The starting design was a 119-residue nanobody, modelled against the copper resistance protein CopC from an unclassified Alteromonas. It sat against the end of the target chain and the neighbouring loops, using mainly CDR2 and CDR3.

Target sequence: MAIVAGFSQQVLAHVSVTDTTPEDNAMLMASPENVSLTFSKASRVAKLTMKNSQGEKLETDFSPTKEAVVNFTLPISKLNPDTYTVDVTFFGEDGHKMKHSFSFMVH

Starting nanobody: QVKLQESGGGLVQPGESLTLSCAVSVRLSSILGVGWYRQAPGKQREMVASILISGSTYYLDSVKGRFTVSRDNTKNTVKLQMNSLKPEDTAIYYCNAVGIDDGKLKQYWGQGTQVTVSS

Here is the predicted structure of the unmutated complex.
Amino acid sequence: MAIVAGFSQQVLAHVSVTDTTPEDNAMLMASPENVSLTFSKASRVAKLTMKNSQGEKLETDFSPTKEAVVNFTLPISKLNPDTYTVDVTFFGEDGHKMKHSFSFMVH
Amino acid sequence: QVKLQESGGGLVQPGESLTLSCAVSVRLSSILGVGWYRQAPGKQREMVASILISGSTYYLDSVKGRFTVSRDNTKNTVKLQMNSLKPEDTAIYYCNAVGIDDGKLKQYWGQGTQVTVSS
């Protein structure tokens, strides 16, 4: 019986994004004050870019984290009504580079 | 593939009205929102008016009370009634739809229709 198979995923030091603010595909009625990610395990955030519907990169105060965090929050300036995509590059404690993308609309 | 086709643009005098229409190639009930953006020369494209599947609407402050967005789910069309037009409303107007494709939020754009309000 493959009882051990259920534990192998917990051993694989794989990190995933478990939650974001705004939620992926959210339709917001006002500009959010920040963007945030929650990781399944502490991770170092190396890169974050935010683009509008025309592919234009927004300026942010993003700085790579020096230490691993479970919750990462970036305050942002007021957004005009549009659709935005956030692309994040992060590293697990084993050094693997991972990427995550989420989008939301400000109405 | 959602395809959008605008019509109804043209040249008008200040104070006149125009109705823009947008034919949408899919049922409107299958998309999250529809609306209109505009872009004047040298300016950024801006959302003018939109209506979400929930019925919630957005209007740019400078057009509130003059423009009305509406949709007809039976005819799969989106309209923008533009009253009391001003020279500042001169722009290319784009129909826009927002939906989910393969689990991801996606926008669709028409080719644009020119609206010119003489000064």

Residues are numbered sequentially along each chain, not by an antibody scheme. In CDR2, S50, L52 and Y58 gathered around the target's last residue, H107. In CDR3, I100, G103 and L105 met the target's N25, while Q107 reached its S53 and T83. L32 in CDR1 rested on target M27, and M47 in the framework on target P81.

Every structure and binding outcome here came from computer-built interfaces, and none was measured. Each new design was made from, and compared with, the best so far, called the working design.

## Design 1: two tyrosines in CDR3

L105Y/Q107Y made a much poorer predicted binder. L105 had lain against the target's N25, S103 and F104, and Q107 had hydrogen-bonded to its S53. The variant could not be placed reliably. Two aromatic rings may have been too bulky, but their effects could not be separated.

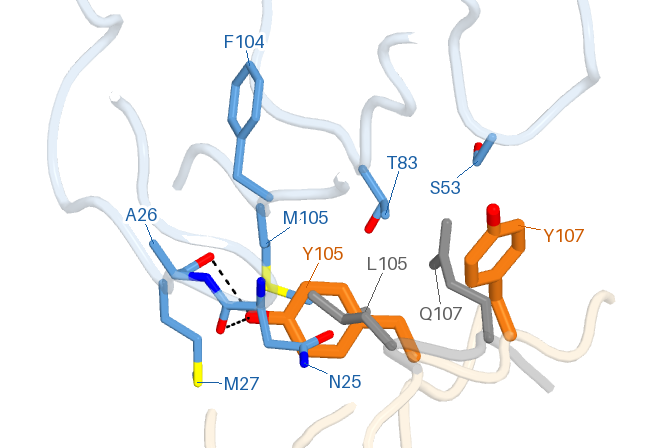
L105Y/Q107Y near target N25, S53, T83 and F104, with old side chains in gray, new ones in orange and target residues in blue. In every panel, a dashed line is a polar contact in that particular model; only those that persist from model to model count as bonds in the text.

## Design 2: CDR1 and CDR2 together

With G33L/S54D, predicted affinity was lower. Neither original residue had touched the target consistently, and the variant had no dependable pose, so contacts did not explain the loss. Replacing a glycine can strain a loop, which was one possibility.

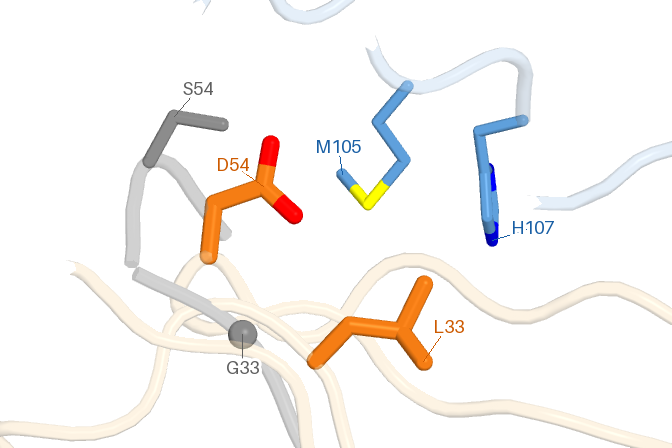
G33L/S54D, with target M105 and H107.

## Design 3: positions 58 and 107

Y58L/Q107D ranked far worse. The ring of Y58 had covered the target's P81 and H107, and Q107 had reached its S53 and T83. No convincing arrangement emerged for the variant. Leucine offers less flat surface than tyrosine, and aspartate is shorter than glutamine and charged, so either replacement could have been responsible.

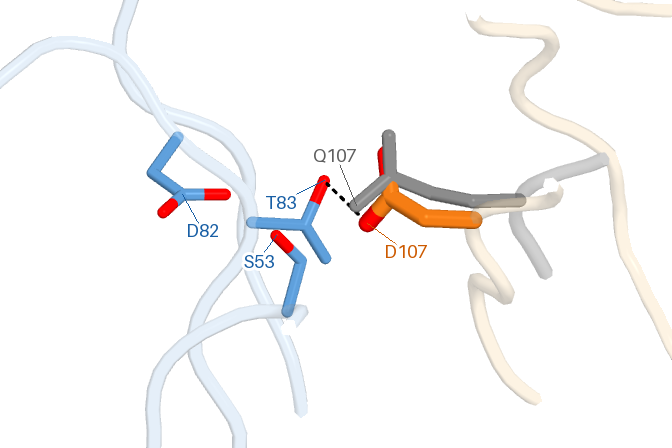
Q107D beside target S53, D82 and T83.

## Design 4: histidine at 50

S50H was predicted to impair binding severely. The small CDR2 serine had formed a hydrogen bond to target H107, and with histidine there the complex could not be modelled with confidence. Histidine can also hydrogen-bond, but its ring probably needed more room than the site allowed.

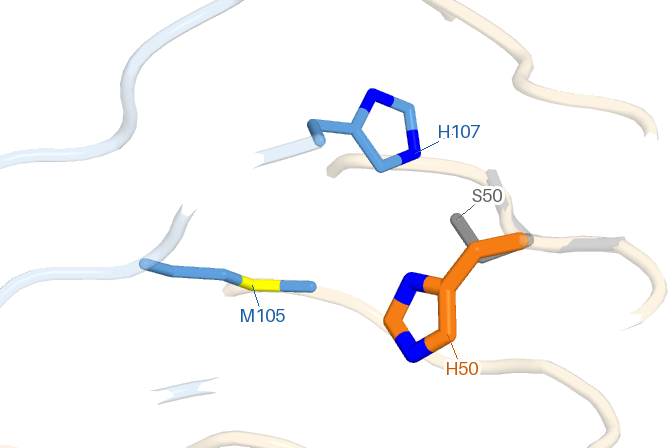
S50H laid onto the earlier design's pose, near target M105 and H107.

## Design 5: proline at 105

Predicted affinity fell sharply with L105P. Besides packing with its side chain, this CDR3 leucine had used its backbone to hydrogen-bond to target N25. Proline has no amide hydrogen and restricts the backbone, so it could have disturbed both interactions, though the resulting pose was too uncertain to tell.

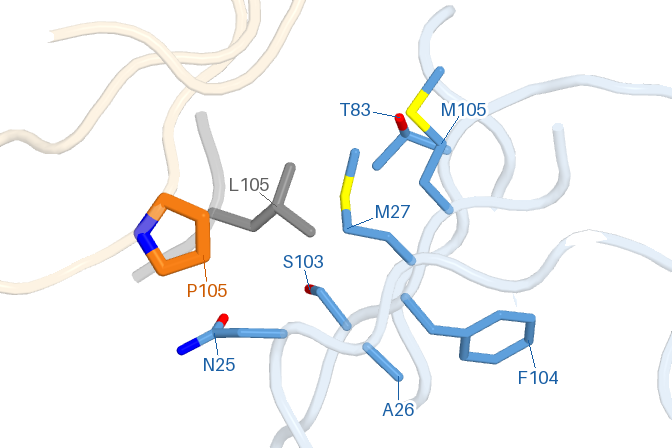
L105P placed on the earlier design's pose, with target residues including N25, S103 and F104.

## Design 6: methionine at 107

Q107M was predicted to improve binding, and it became the working design. Glutamine had hydrogen-bonded to target S53 and leaned on T83, whereas methionine packed against both. Elsewhere, the salt bridge between binder K104 and target D24 disappeared. A gain despite the loss of two polar interactions suggested that this spot suited a flexible, nonpolar side chain, which also costs less to take out of water.

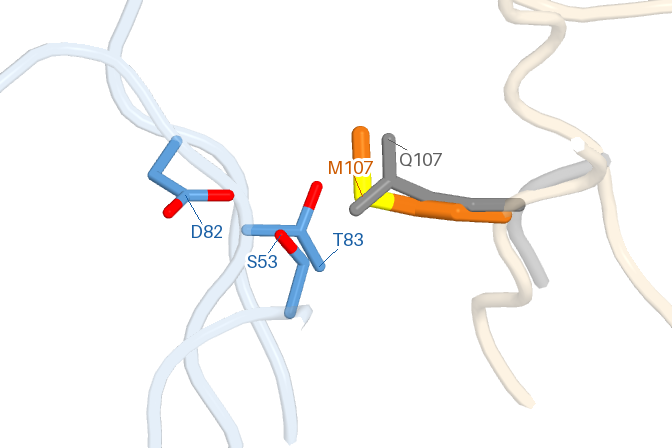
Q107M next to target S53, D82 and T83.

## Design 7: histidine at 50 alongside M107

S50H, now added to the design carrying M107, ranked far worse. Serine had still been bonded to target H107, and the histidine variant again lacked a trustworthy pose. The change in CDR3 had evidently done nothing to make room in CDR2.

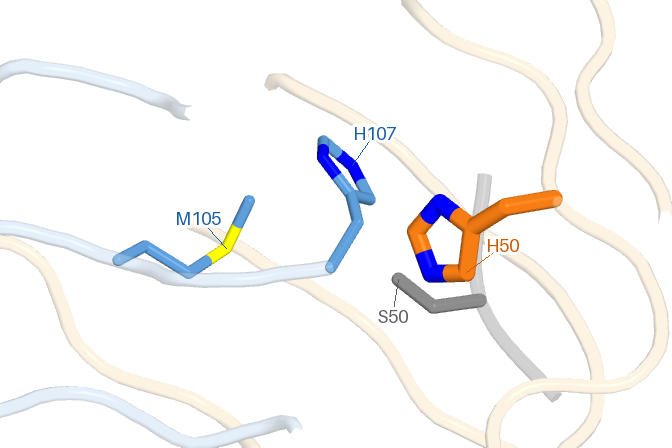
S50H with target M105 and H107.

## Design 8: lysine at 105

L105K gave a far poorer predicted binder. In the working design, leucine nestled among the target's N25, T83, S103 and F104, and the lysine variant could not be positioned with any certainty. Lysine can make the same backbone hydrogen bond, so the side chain was the likely problem, bringing a charge to a surface that had held a branched hydrocarbon.

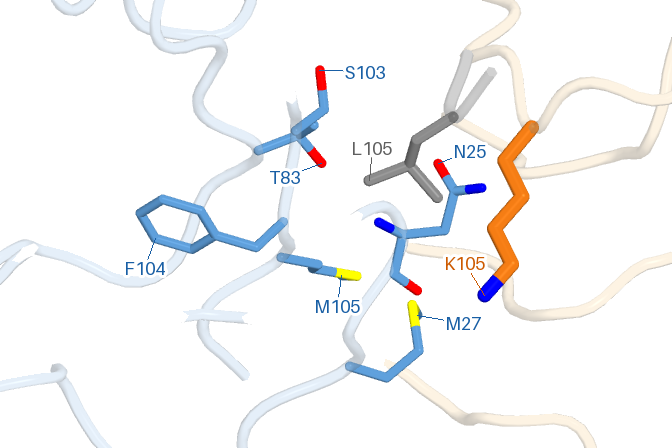
L105K overlaid on the earlier design's pose, near target N25, T83, S103 and F104.

## Design 9: neighbours in CDR3

Predicted affinity was higher with G99D/I100M, and both replacements were carried forward. Position 99 had no lasting target contact as either glycine or aspartate. M100 lay against target N25, as I100 had, while binder L32 loosened its contact with target M27. These contacts did not account for the gain. Aspartate may have restrained the loop, or methionine may have fitted better, but neither was tried alone.

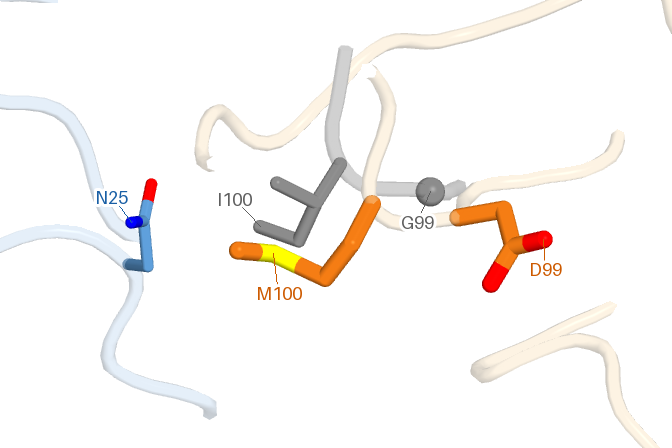
G99D/I100M beside target N25.

## Design 10: positions 32 and 50

L32K/S50H was predicted to weaken binding greatly. K32 packed on target M27, which leucine had by then only grazed. H50 touched target H107 but lacked serine's hydrogen bond, and the nanobody shifted. Framework Y37 moved onto the target's P81 and H107, while binder M47 left P81 and binder R45 left target Q54. Given the earlier histidine results, S50H was the likelier cause, and the effect of L32K remained unknown.

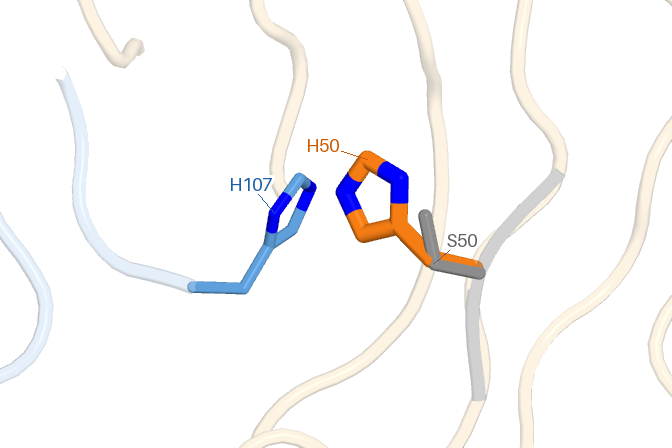
S50H near target H107, with the old binder laid onto the new pose.

## Design 11: isoleucine at 57

T57I ranked better and joined Q107M and G99D/I100M in the working design. This CDR2 position only brushed target H107, both before and after, so no new contact explained the result. Isoleucine keeps threonine's branching close to the backbone while dropping its hydroxyl, and it may have helped support the neighbouring Y58.

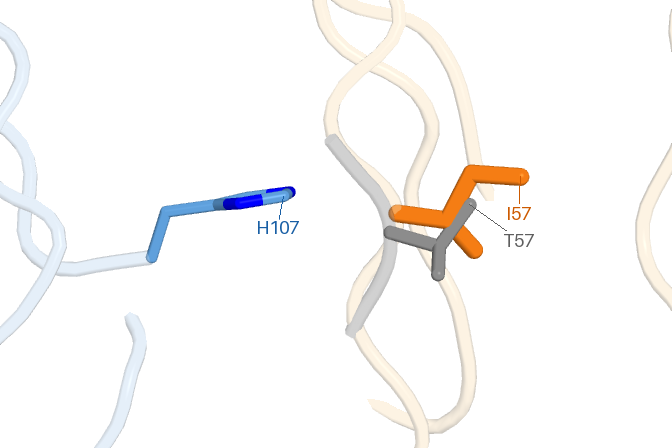
T57I with target H107.

## Design 12: leucine at 107

M107L left predicted affinity essentially unchanged, and methionine was kept. Leucine still packed on target T83 but no longer reached S53. This suggested that nonpolar contact with T83 mattered more than methionine's extra reach.

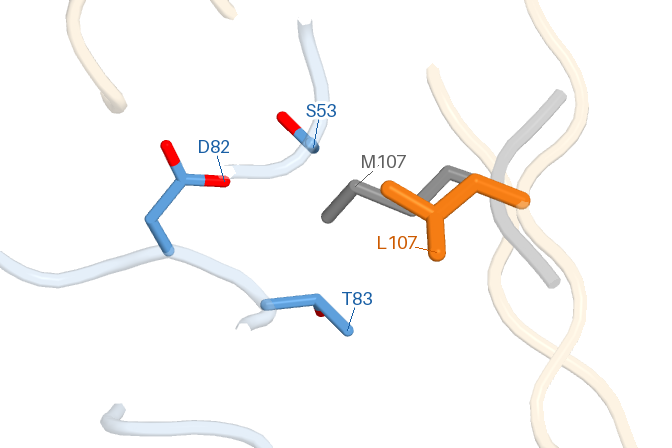
M107L near target S53, D82 and T83.

## Design 13: leucine at 50

S50L made a poorer predicted binder. Serine had by now been holding target H107 through packing and hydrogen bonds, one of them involving backbone. Leucine packed on the target's M29 and H107 without those bonds, and the pose moved. Binder Y37 came onto P81 and H107, while R45, M47 and L52 lost their respective contacts with the target's Q54, P81 and M27. Both leucine and histidine had now fared worse than serine, pointing to a need for a small hydrogen-bonding residue.

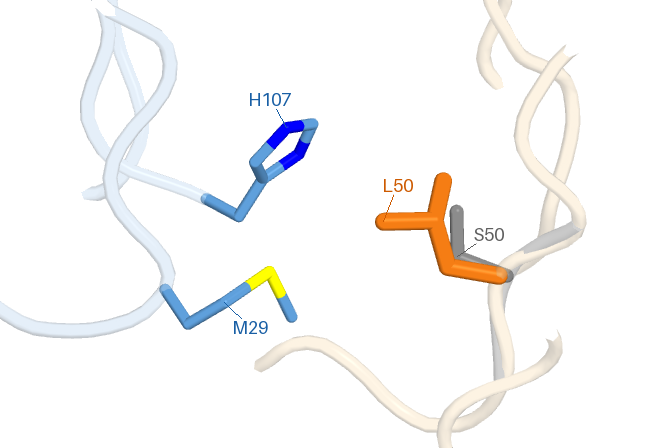
S50L beside target M29 and H107, with the old binder superimposed on the new pose.

## Design 14: two positions in CDR2

L52S/I57L ranked much worse. L52 had been sitting among the target's M27, M29, M105 and H107, whereas I57 scarcely met H107. The variant yielded no credible pose. Shrinking leucine to serine would remove much of the contact with those methionines, making it the stronger suspect, although I57L was not tested separately.

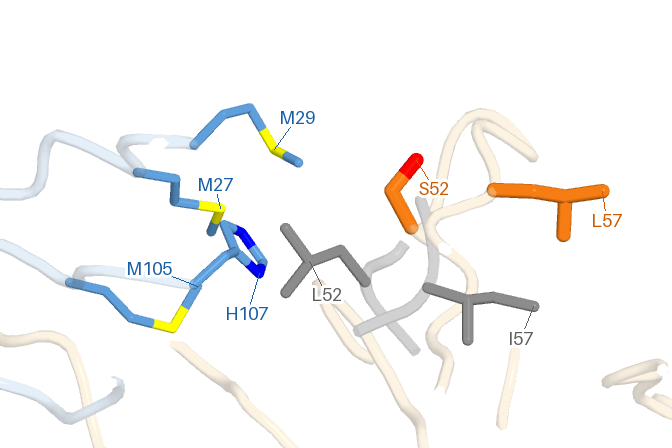
L52S/I57L with target M27, M29, M105 and H107.

## Design 15: positions 98 and 103

With V98Y/G103D, predicted affinity was far lower. Both CDR3 positions kept their contacts, Y98 packing on target M105 and D103 making the backbone hydrogen bond to target N25. Binder L32 even regained target M27. However, binder L105 lost its packing on the target's M27 and F104. The larger ring or the loss of glycine's flexibility may have displaced that leucine.

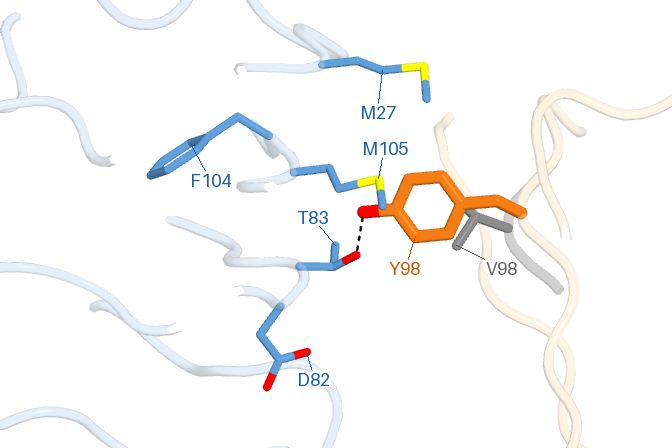
V98Y near target M27, T83, F104 and M105.

## Design 16: phenylalanine at 51

I51F was predicted to impair binding. The CDR2 isoleucine had only skimmed target H107, and phenylalanine made no consistent contact, yet the whole nanobody shifted. S50 lost its hydrogen bond to target H107, and R45 and M47 left the target's Q54 and P81. New framework contacts from Y37 and Q44 apparently did not compensate. Position 51 typically faces into a nanobody's core, so a larger ring there may have distorted CDR2.

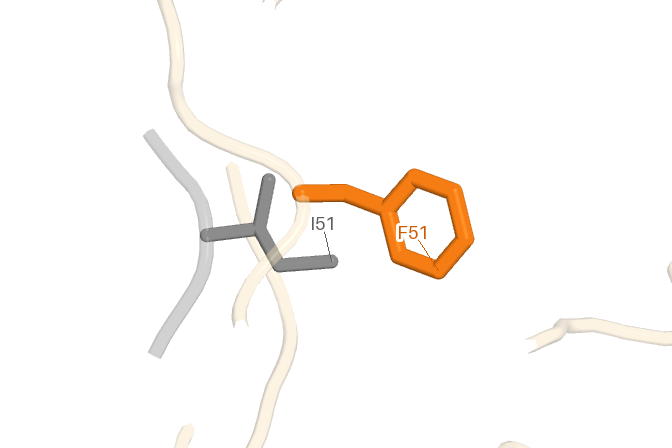
I51F, with no target residue close enough to be drawn.

## Design 17: aspartate at 104

K104D ranked worse. The CDR3 lysine had made only glancing contact with the target's D24, N25 and S101, and aspartate kept just a light touch on N25. Although the original salt bridge was already gone, reversing the charge near the acidic D24 plausibly turned a loose attraction into repulsion.

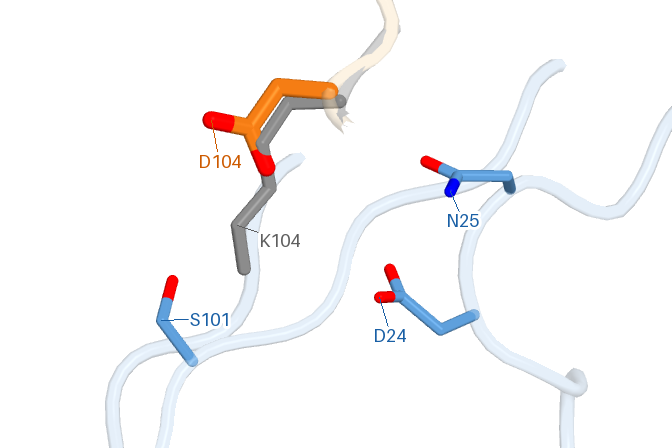
K104D beside target D24, N25 and S101.

## Design 18: glutamine at 52

L52Q produced a much poorer predicted binder. Leucine had packed against the target's M27, M29, M105 and H107, and no reliable pose was found with glutamine. Since glutamine is of roughly similar size, its polar amide was the probable mismatch with this methionine-rich patch. The earlier serine variant fitted that reading too.

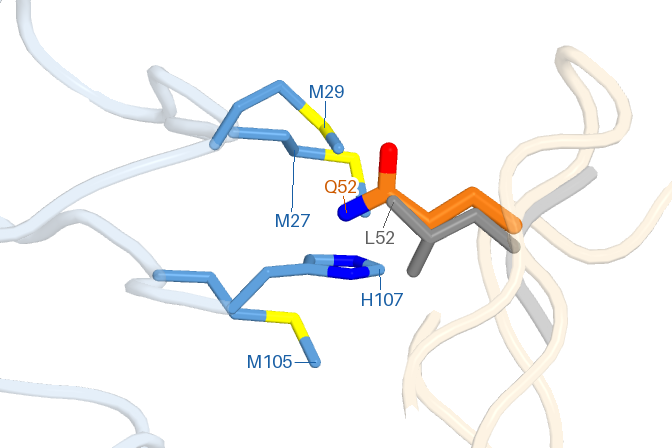
L52Q with target M27, M29, M105 and H107.

## What the predictions favor

The best design overall was design 11, carrying T57I/G99D/I100M/Q107M. It ranked far better than the start, though its modelled interface was only moderately confident.

Final nanobody: QVKLQESGGGLVQPGESLTLSCAVSVRLSSILGVGWYRQAPGKQREMVASILISGSIYYLDSVKGRFTVSRDNTKNTVKLQMNSLKPEDTAIYYCNAVDMDDGKLKMYWGQGTQVTVSS

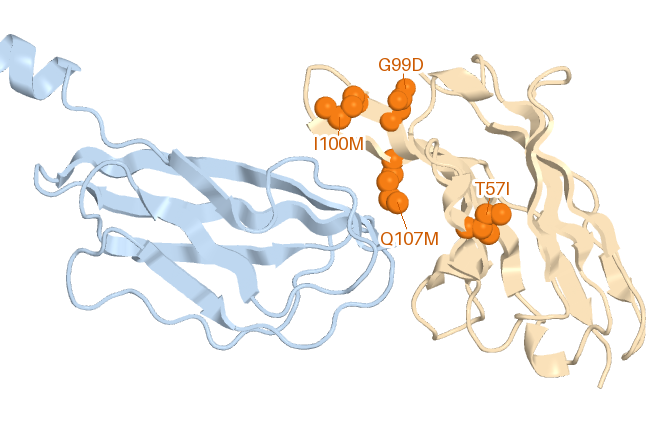
The whole final complex, with the target in pale blue, the binder in pale orange and side chains that differ from the start as orange spheres.

The predictions favored a binder that held the target's H107 with a small hydrogen-bonding serine at 50 and covered its M27, M29 and M105 with a leucine at 52. Binder Y58 and M47 lay over the target's P81 and H107, although their individual contributions were not isolated. In CDR3, the preference was for leucine at 105, against the target's N25, M27 and F104, and for methionine or leucine at 107, against its T83. Isoleucine at 57 and the D99/M100 pair also raised predicted affinity, for reasons the contacts left unclear.

The binder replacements to avoid, on these predictions, were larger side chains at 50 or 51, polar ones at 52, proline or lysine at 105, aspartate at 104 near the target's D24, and V98Y together with G103D. This surface appeared to want close nonpolar packing around its hydrogen bonds at H107 and N25, with little extra bulk beside them.